Researcher: The target is the Mif2/CENP-C cupin domain-containing protein from Ixodes, possibly just one domain of it: MRNHVFTKQRRDVELLDGELRPVGKTAPVGLGLLVSTDHVTVGILRLLPSAVKGYSETRDHDTILLTTDNSVVVERRGSWEVLSRNSSSYICRGMPYSIRNISPAPAEVYIILVTPC

The starting design is an 83-residue minibinder: MNQEERIEKKLGIELTDKEMNAVLSIKFHQQFFGPGRSKKPILKAVAEYAKGFYEEAKSRGNKERAKKFFNLYKLLLKQAKKQ

Predicted complex (target, then binder):
Amino acid sequence: MRNHVFTKQRRDVELLDGELRPVGKTAPVGLGLLVSTDHVTVGILRLLPSAVKGYSETRDHDTILLTTDNSVVVERRGSWEVLSRNSSSYICRGMPYSIRNISPAPAEVYIILVTPC
Amino acid sequence: MNQEERIEKKLGIELTDKEMNAVLSIKFHQQFFGPGRSKKPILKAVAEYAKGFYEEAKSRGNKERAKKFFNLYKLLLKQAKKQ
């Protein structure tokens, strides 16, 4: 392969649930891949109303959260904050966090994972 | 050697775009949801992807490819039992 970047258009993204199954419209949490390289991965987290990406940490990468049209609540270090629409947050590897959609509409959050060489 | 080439070398299988999408999507899922999760359910789920690829290769008459995916399926199940 001459292209070192796996990429696809948003409409072609297949969301997977926590058991790696394709999600239908009713699955509360879905994760889909947009871009994959050796050092950067970009994807979409979809949270239906009241859905939670559970409190957990990443091992080998930092995480950037980018909200779109909806805000989400991010919990870390024993406190919570609202990540407003069209905003970003940076989470260092090893820092546990959760993401909750407290709005009545589905929320999509772009996830960027950055790993060292 | 890029990550796609490393994956294909490790598996001994040249993957189609659909198959690579599945592999990279699983990798992303593991990276994002974190290392605290039990490996056994994940290995079983990945084994089911390999089984599906085996069935598709078999249906197309590609015996060599089907054998490779079936062997990968068996390996993943064996690894899941070790968990």

Where do they meet?

Modeller: The binder's second helix lies across the target's strands, setting F28, F32 and F33 against a largely hydrophobic surface around target L31. The binder's first helix meets target S36 to D38, and its third reaches the loop around target L20. Every structure and outcome here is computed, with none measured.

Researcher: The first round swaps binder E56 for glutamine, E56Q. What happens?

Modeller: Predicted binding is about the same. Neither side chain at this third-helix position keeps steady contact with the target, so the charge seems unimportant here. The starting design remains the incumbent, the best so far.

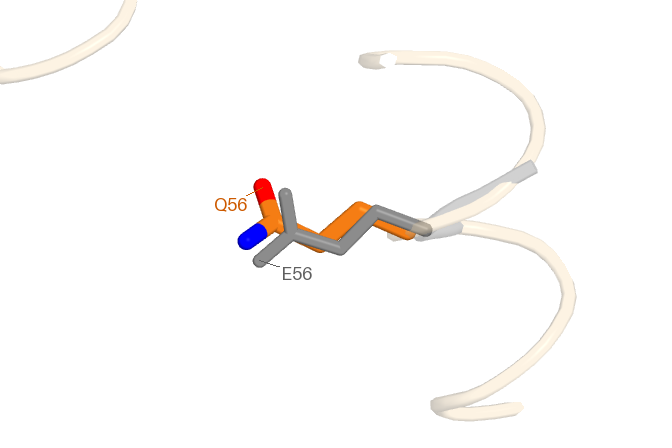
E56Q, with no target residue near enough to draw; close-ups show old side chains gray, new ones orange and target residues blue. Dashes in these pictures mark polar contacts in a single prediction; a bond that most other predictions lack is treated as absent in the text.

Researcher: What about N2T, E4Q and N21D together?

Modeller: That design is predicted to bind more weakly, so it is dropped. D21 forms a salt bridge with target K8, and Q4 hydrogen-bonds to the backbone of target N3. But position 2 loses its hydrogen bond to target H4, and binder Q3 loses its bond to the backbone of target S36. The losses may outweigh the gains.

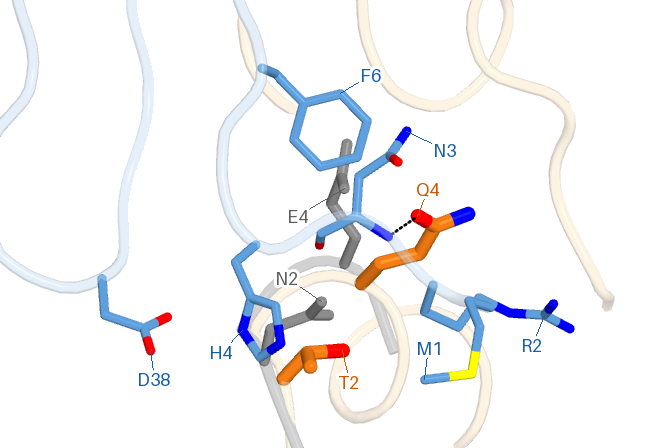
E4Q and N2T near target R2, N3, H4 and F6.

Researcher: Next come D17N, N21K and F33L.

Modeller: Predicted binding hardly moves, and the incumbent stays. Binder N17 gains a hydrogen bond to target R2, while K21 trades target F6 and K8 for V5. The smaller leucine at 33 keeps target L31 and K53 but misses V29. These changes may roughly cancel.

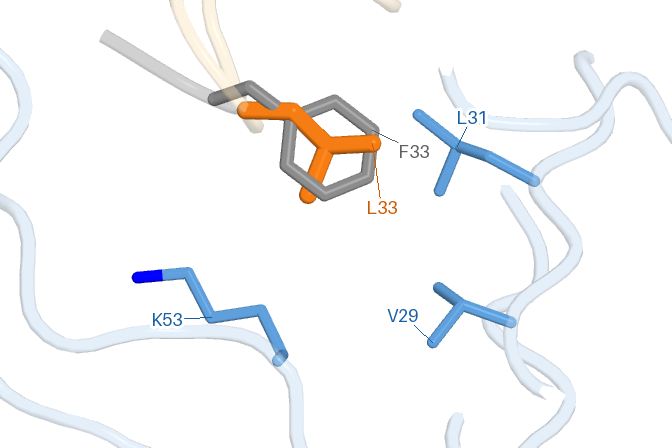
F33L beside target V29, L31 and K53.

Researcher: And D17E, L24E and F28Y?

Modeller: They are predicted to bind far more weakly, with no reliable placement on the target. Binder L24 rests against target F6 and S36 in the incumbent, and F28 against a patch including target L31, L33 and I111. Adding a charge and a hydroxyl to such nonpolar contacts could be costly, though neither swap is isolated.

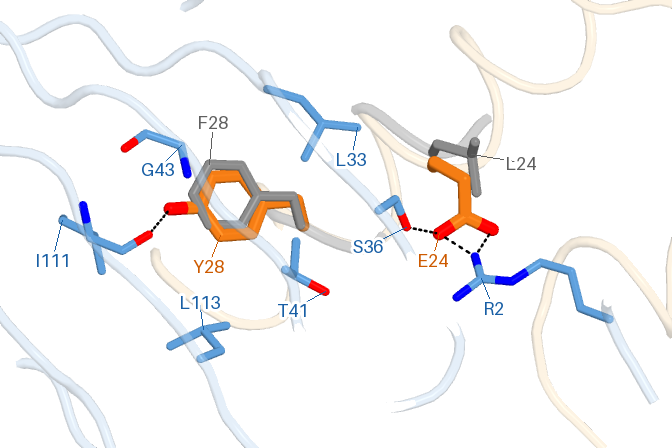
F28Y and L24E, with target L33, S36, T41 and I111.

Researcher: How do Q3M, H29I and Y49V fare?

Modeller: The prediction is much weaker binding. Each removes hydrogen bonding: Q3 to target S36 and D38, H29 to the backbone of target D17, and Y49 to that of target L20. Methionine and isoleucine still make contact, but valine has no steady partner. Nonpolar replacements may leave those polar groups unsatisfied.

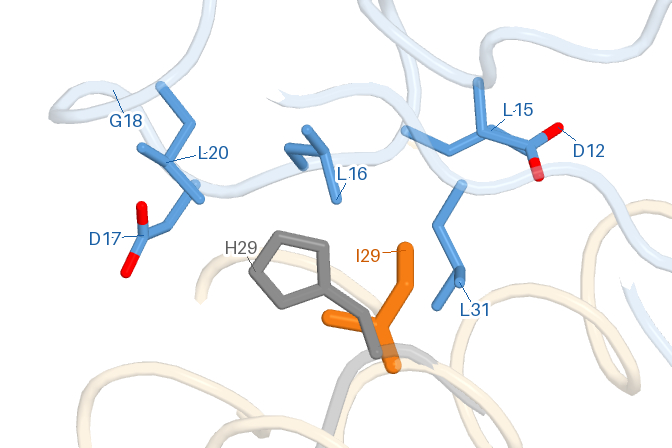
H29I among target L16, D17, L20 and L31.

Researcher: What does H29N do alone?

Modeller: It is predicted to bind more tightly and becomes the incumbent. Asparagine keeps the hydrogen bond to target D17's backbone and still touches target L20 and L31, while binder F33 now reaches target G18. Perhaps a smaller polar side chain lets this loop settle against the helix.

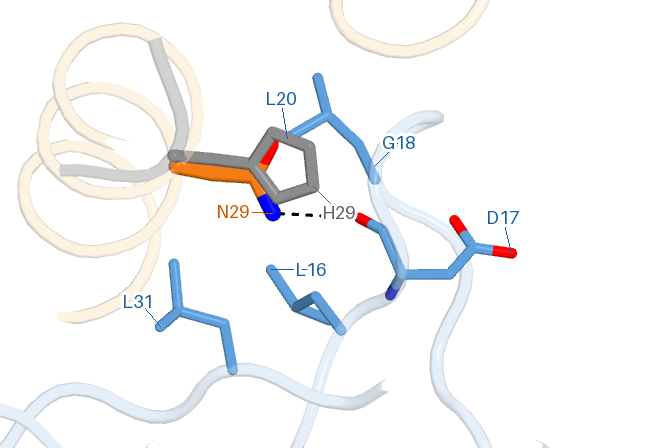
H29N near target D17, G18, L20 and L31.

Researcher: Now Q3Y, E4Y, F28S and R37L.

Modeller: Binding is predicted to be far weaker, and the complex cannot be modelled with confidence. The swaps remove F28's ring and alter residues that hydrogen-bond to the target: Q3 to S36, E4 to H4 and R37 to G18. The blame cannot be divided from this round.

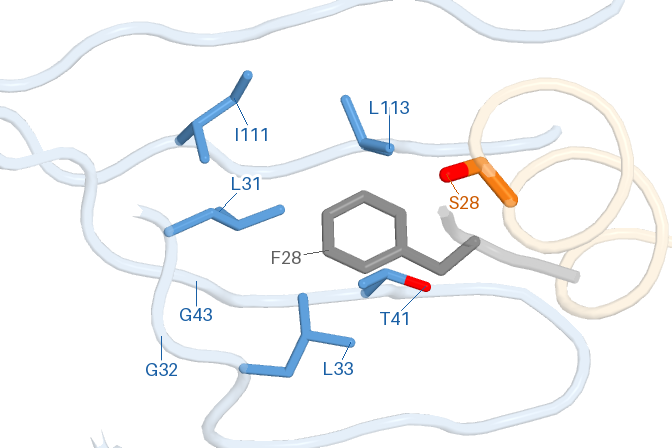
F28S facing target L31, L33, T41 and L113.

Researcher: What of N21D, S25E, S38E and E56Q?

Modeller: This set is predicted to bind more tightly, and all of it carries forward. The binder shifts position. D21 hydrogen-bonds to target H4 in place of K8, and E25 lies against target F6 and L33, probably using the longer carbon stem that serine lacks. Q56 now bonds to target D17's backbone, while E38 has no steady partner. E56Q made no difference alone and N21D appeared in a losing set, so context seems to matter.

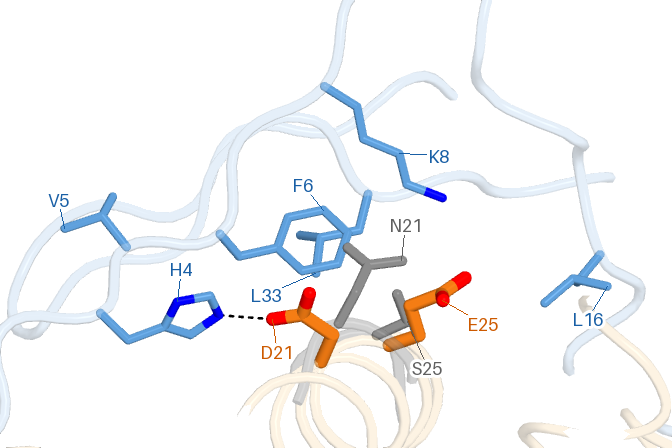
N21D and S25E beside target H4, F6, K8 and L33.

Researcher: Does Q3N change anything?

Modeller: Yes, it is predicted to bind more weakly. The backbone hydrogen bond to target D38 survives, but those to target S36 and T37 disappear. Asparagine offers the same amide on a stem one carbon shorter, so reach is the likely problem.

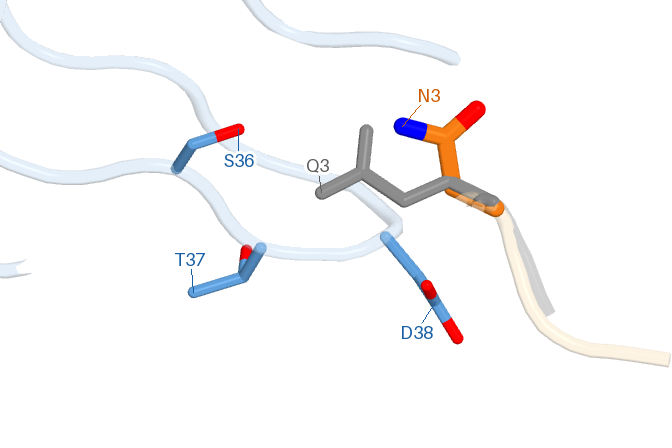
Q3N next to target S36, T37 and D38.

Researcher: Then E4Q, F33L and F53Y?

Modeller: Weaker binding is predicted, and the incumbent holds. Q4 removes a negative charge near target D38 and bonds to the backbone of target N3 and H4. However, leucine at 33 loses target G18 and E19, and binder Y53 also loses target G18. A looser fit against that loop may be the cost.

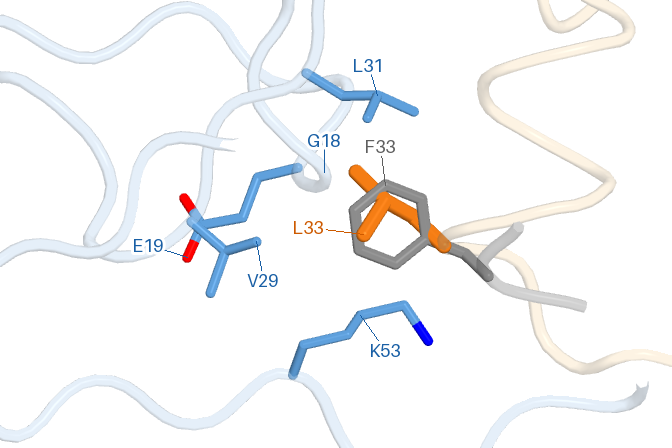
F33L with target G18, E19, V29, L31 and K53.

Researcher: How about N2T, N29H and K39E?

Modeller: Predicted binding stays level, so none is kept. The restored histidine bonds to the backbone of target L16 and D17, while positions 2 and 39 make little or no contact. Asparagine's earlier advantage may depend on its surroundings, or the other swaps may mask it.

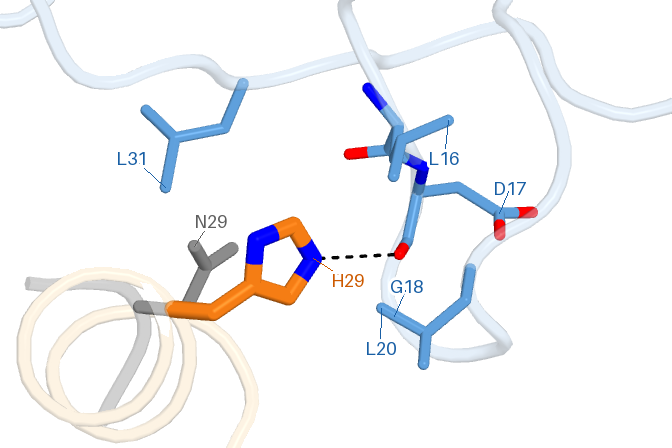
N29H near target L16, D17, L20 and L31.

Researcher: Take L15I, E25D and Y49F.

Modeller: These conservative-looking swaps are predicted to bind far more weakly, leaving no trustworthy arrangement. Binder L15 bonds through its backbone to target R2, which a branched isoleucine might disturb. Aspartate shortens the side chain lying on target F6 and L33, and phenylalanine lacks the hydroxyl Y49 can offer target G18's backbone. Any could contribute.

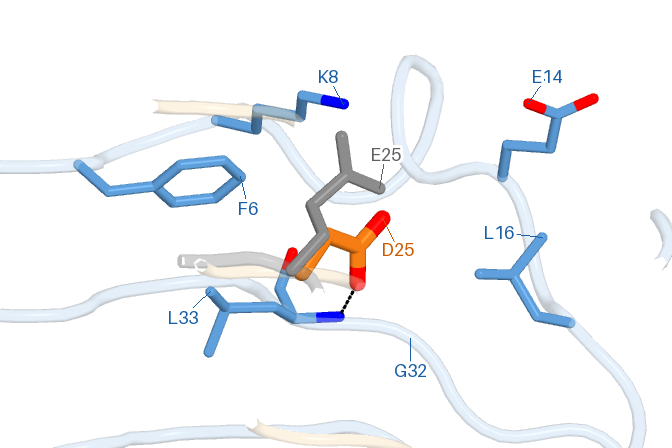
E25D with target F6, K8, L16 and L33.

Researcher: And F28K by itself?

Modeller: Far weaker binding is predicted, with the binder's position left uncertain. Phenylalanine covers target L31, G32, L33, T41, G43 and L113. The glycines, having no side chains, probably leave room for a flat ring, and a flexible, charged lysine is a poor substitute there.

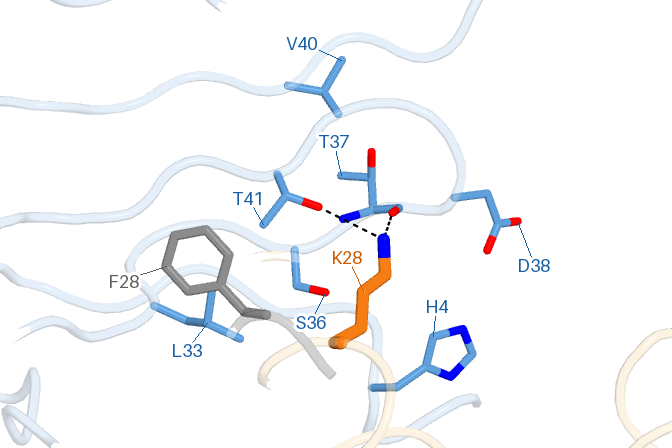
F28K near target L33, S36, D38 and T41.

Researcher: What follows from D17E, F28Y, F32W and Y49F?

Modeller: The design is predicted to bind much more weakly, and no convincing complex emerges. In the incumbent, binder D17 touches target H4, and F32 fits among target L31, L45, K53 and I111. Enlarging both central rings may crowd the interface, but Y49 also loses its hydroxyl, so the cause stays open.

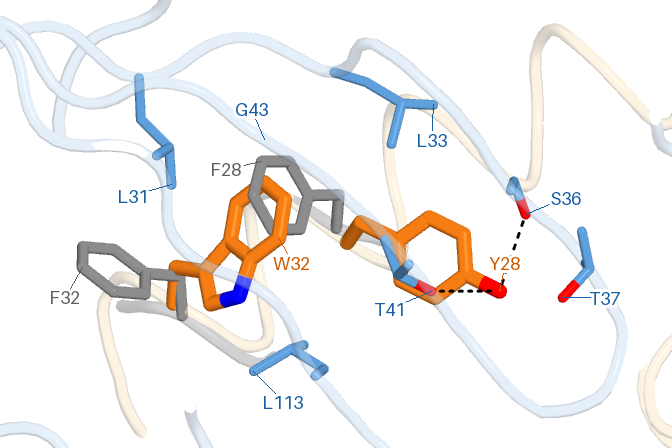
F32W and F28Y by target L31, L33, T41 and L113.

Researcher: Suppose the swaps are F33Y, E55D and N62S.

Modeller: Predicted binding is essentially unchanged, and the incumbent stands. Y33 keeps target G18 and E19 but leaves V29, L31 and K53. Binder S62 preserves the hydrogen bond to target E14, and position 55 has little contact either way. Binder P35 newly touches target R59, which may compensate.

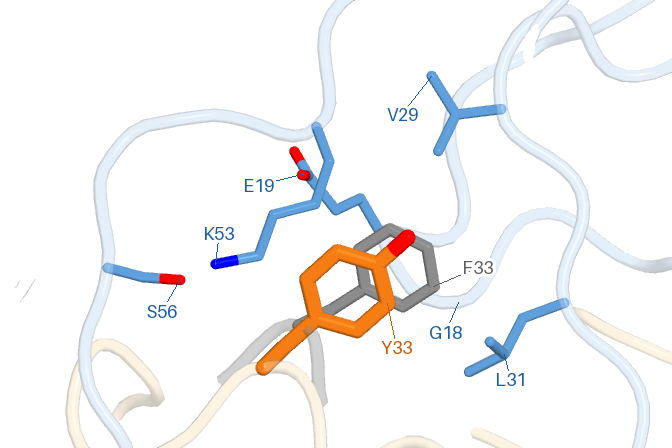
F33Y among target G18, E19, V29 and K53.

Researcher: What about M20H, Y49A and Q56M?

Modeller: They are predicted to bind far more weakly. Alanine gives up Y49's hydrogen bond to target G18 and only grazes target L20. Methionine trades Q56's bond to target D17 for contact with target R21 and P22. Binder position 20 is marginal either way, so a lost grip on this loop is the likelier explanation.

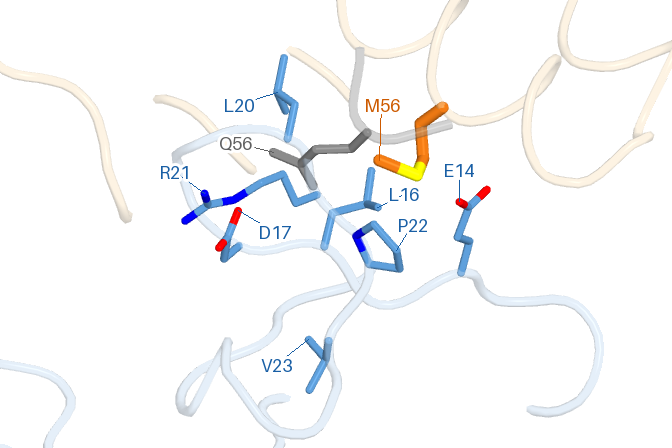
Q56M near target D17, L20, R21 and P22.

Researcher: How does F32S do?

Modeller: It is predicted to bind more weakly. The backbone hydrogen bond to target K53 remains, but the side-chain packing against target L31, L45, K53 and I111 goes. Serine is probably too small and polar to cover that surface.

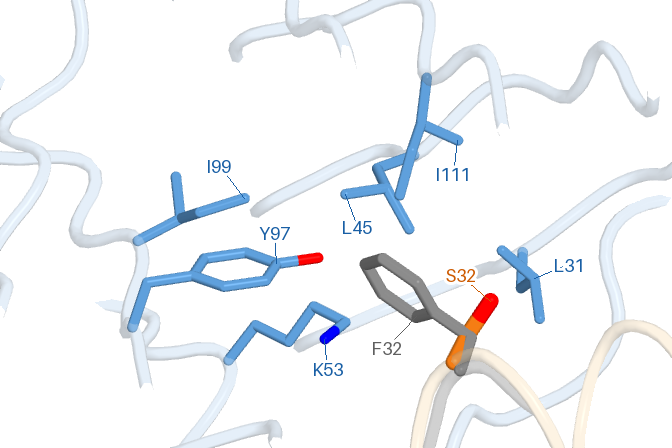
F32S facing target L31, L45, K53 and I111.

Researcher: And F28S alone?

Modeller: Here the predicted weakening is large. Serine touches only target L33. Binder F32 moves toward the vacated target T41 and L113, abandoning L45 and its packing on K53. Serine costs more here than at 32, suggesting that F28 is the main anchor.

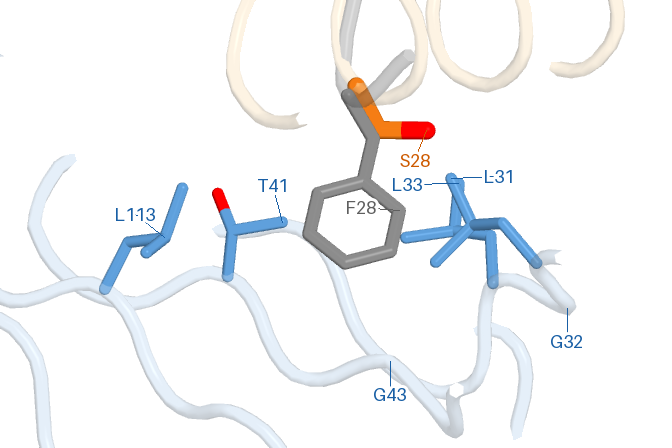
F28S beside target L31, L33, G43 and L113.

Researcher: What happens with N2T, E4Q and F32L?

Modeller: The combination is predicted to bind more tightly and takes over as incumbent. T2 and Q4 hydrogen-bond to the backbone of target R2 to H4, and a negative charge near target D38 goes. L32 keeps target L31 and the backbone bond to K53, though it loses L45 and I111. The gain may come from gripping the target's N-terminus, but N2T and E4Q also appear in a losing set, and no swap is isolated.

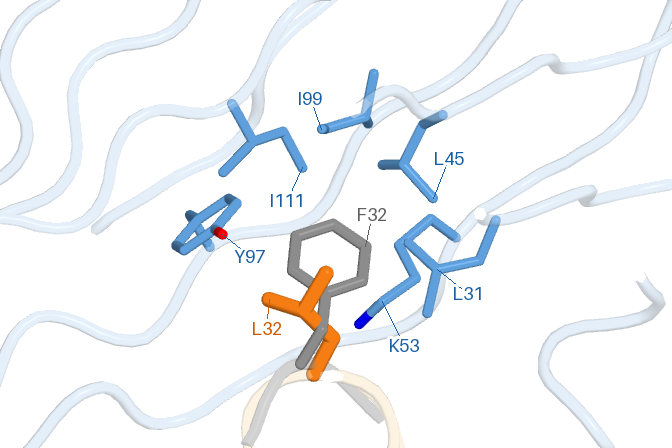
F32L with target L31, L45, K53 and I111.

Researcher: Which design is best overall?

Modeller: That last one, which is predicted to bind far more tightly than the start. It carries N2T, E4Q, N21D, S25E, H29N, F32L, S38E and E56Q.

Its sequence is: MTQQERIEKKLGIELTDKEMDAVLEIKFNQQLFGPGREKKPILKAVAEYAKGFYEQAKSRGNKERAKKFFNLYKLLLKQAKKQ

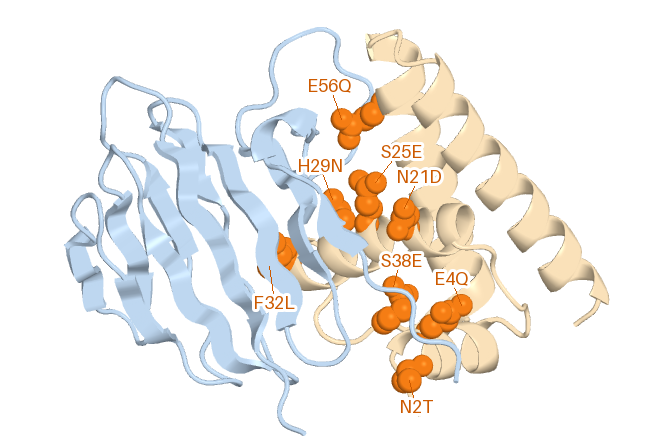
The final complex, with the target pale blue, the binder pale orange and side chains that differ from the start as orange spheres.

Researcher: So what does this target want from a binder?

Modeller: Above all, the predictions favor phenylalanine at binder position 28, over the target's L31, G32, L33 and G43. Beside it they favor a sizeable hydrophobic residue at 32, leucine or phenylalanine, and a ring at 33 reaching target G18 and E19.

Around that core they favor polar side chains of suitable length. Glutamine at 3 reaches target S36, and asparagine at 29 meets the backbone around target D17 and G18. Binder T2, Q4, D21, E25 and Q56 are supported only in combination. Y49, against target L20, looks worth keeping, since every set replacing it is predicted to bind far more weakly, though it never changes alone.

The predictions argue against lysine or serine at 28, serine at 32 and a shorter side chain at 3. Less certainly, they discourage enlarging the rings at 28 and 32, or replacing the hydrogen-bonding residues around the core with nonpolar ones.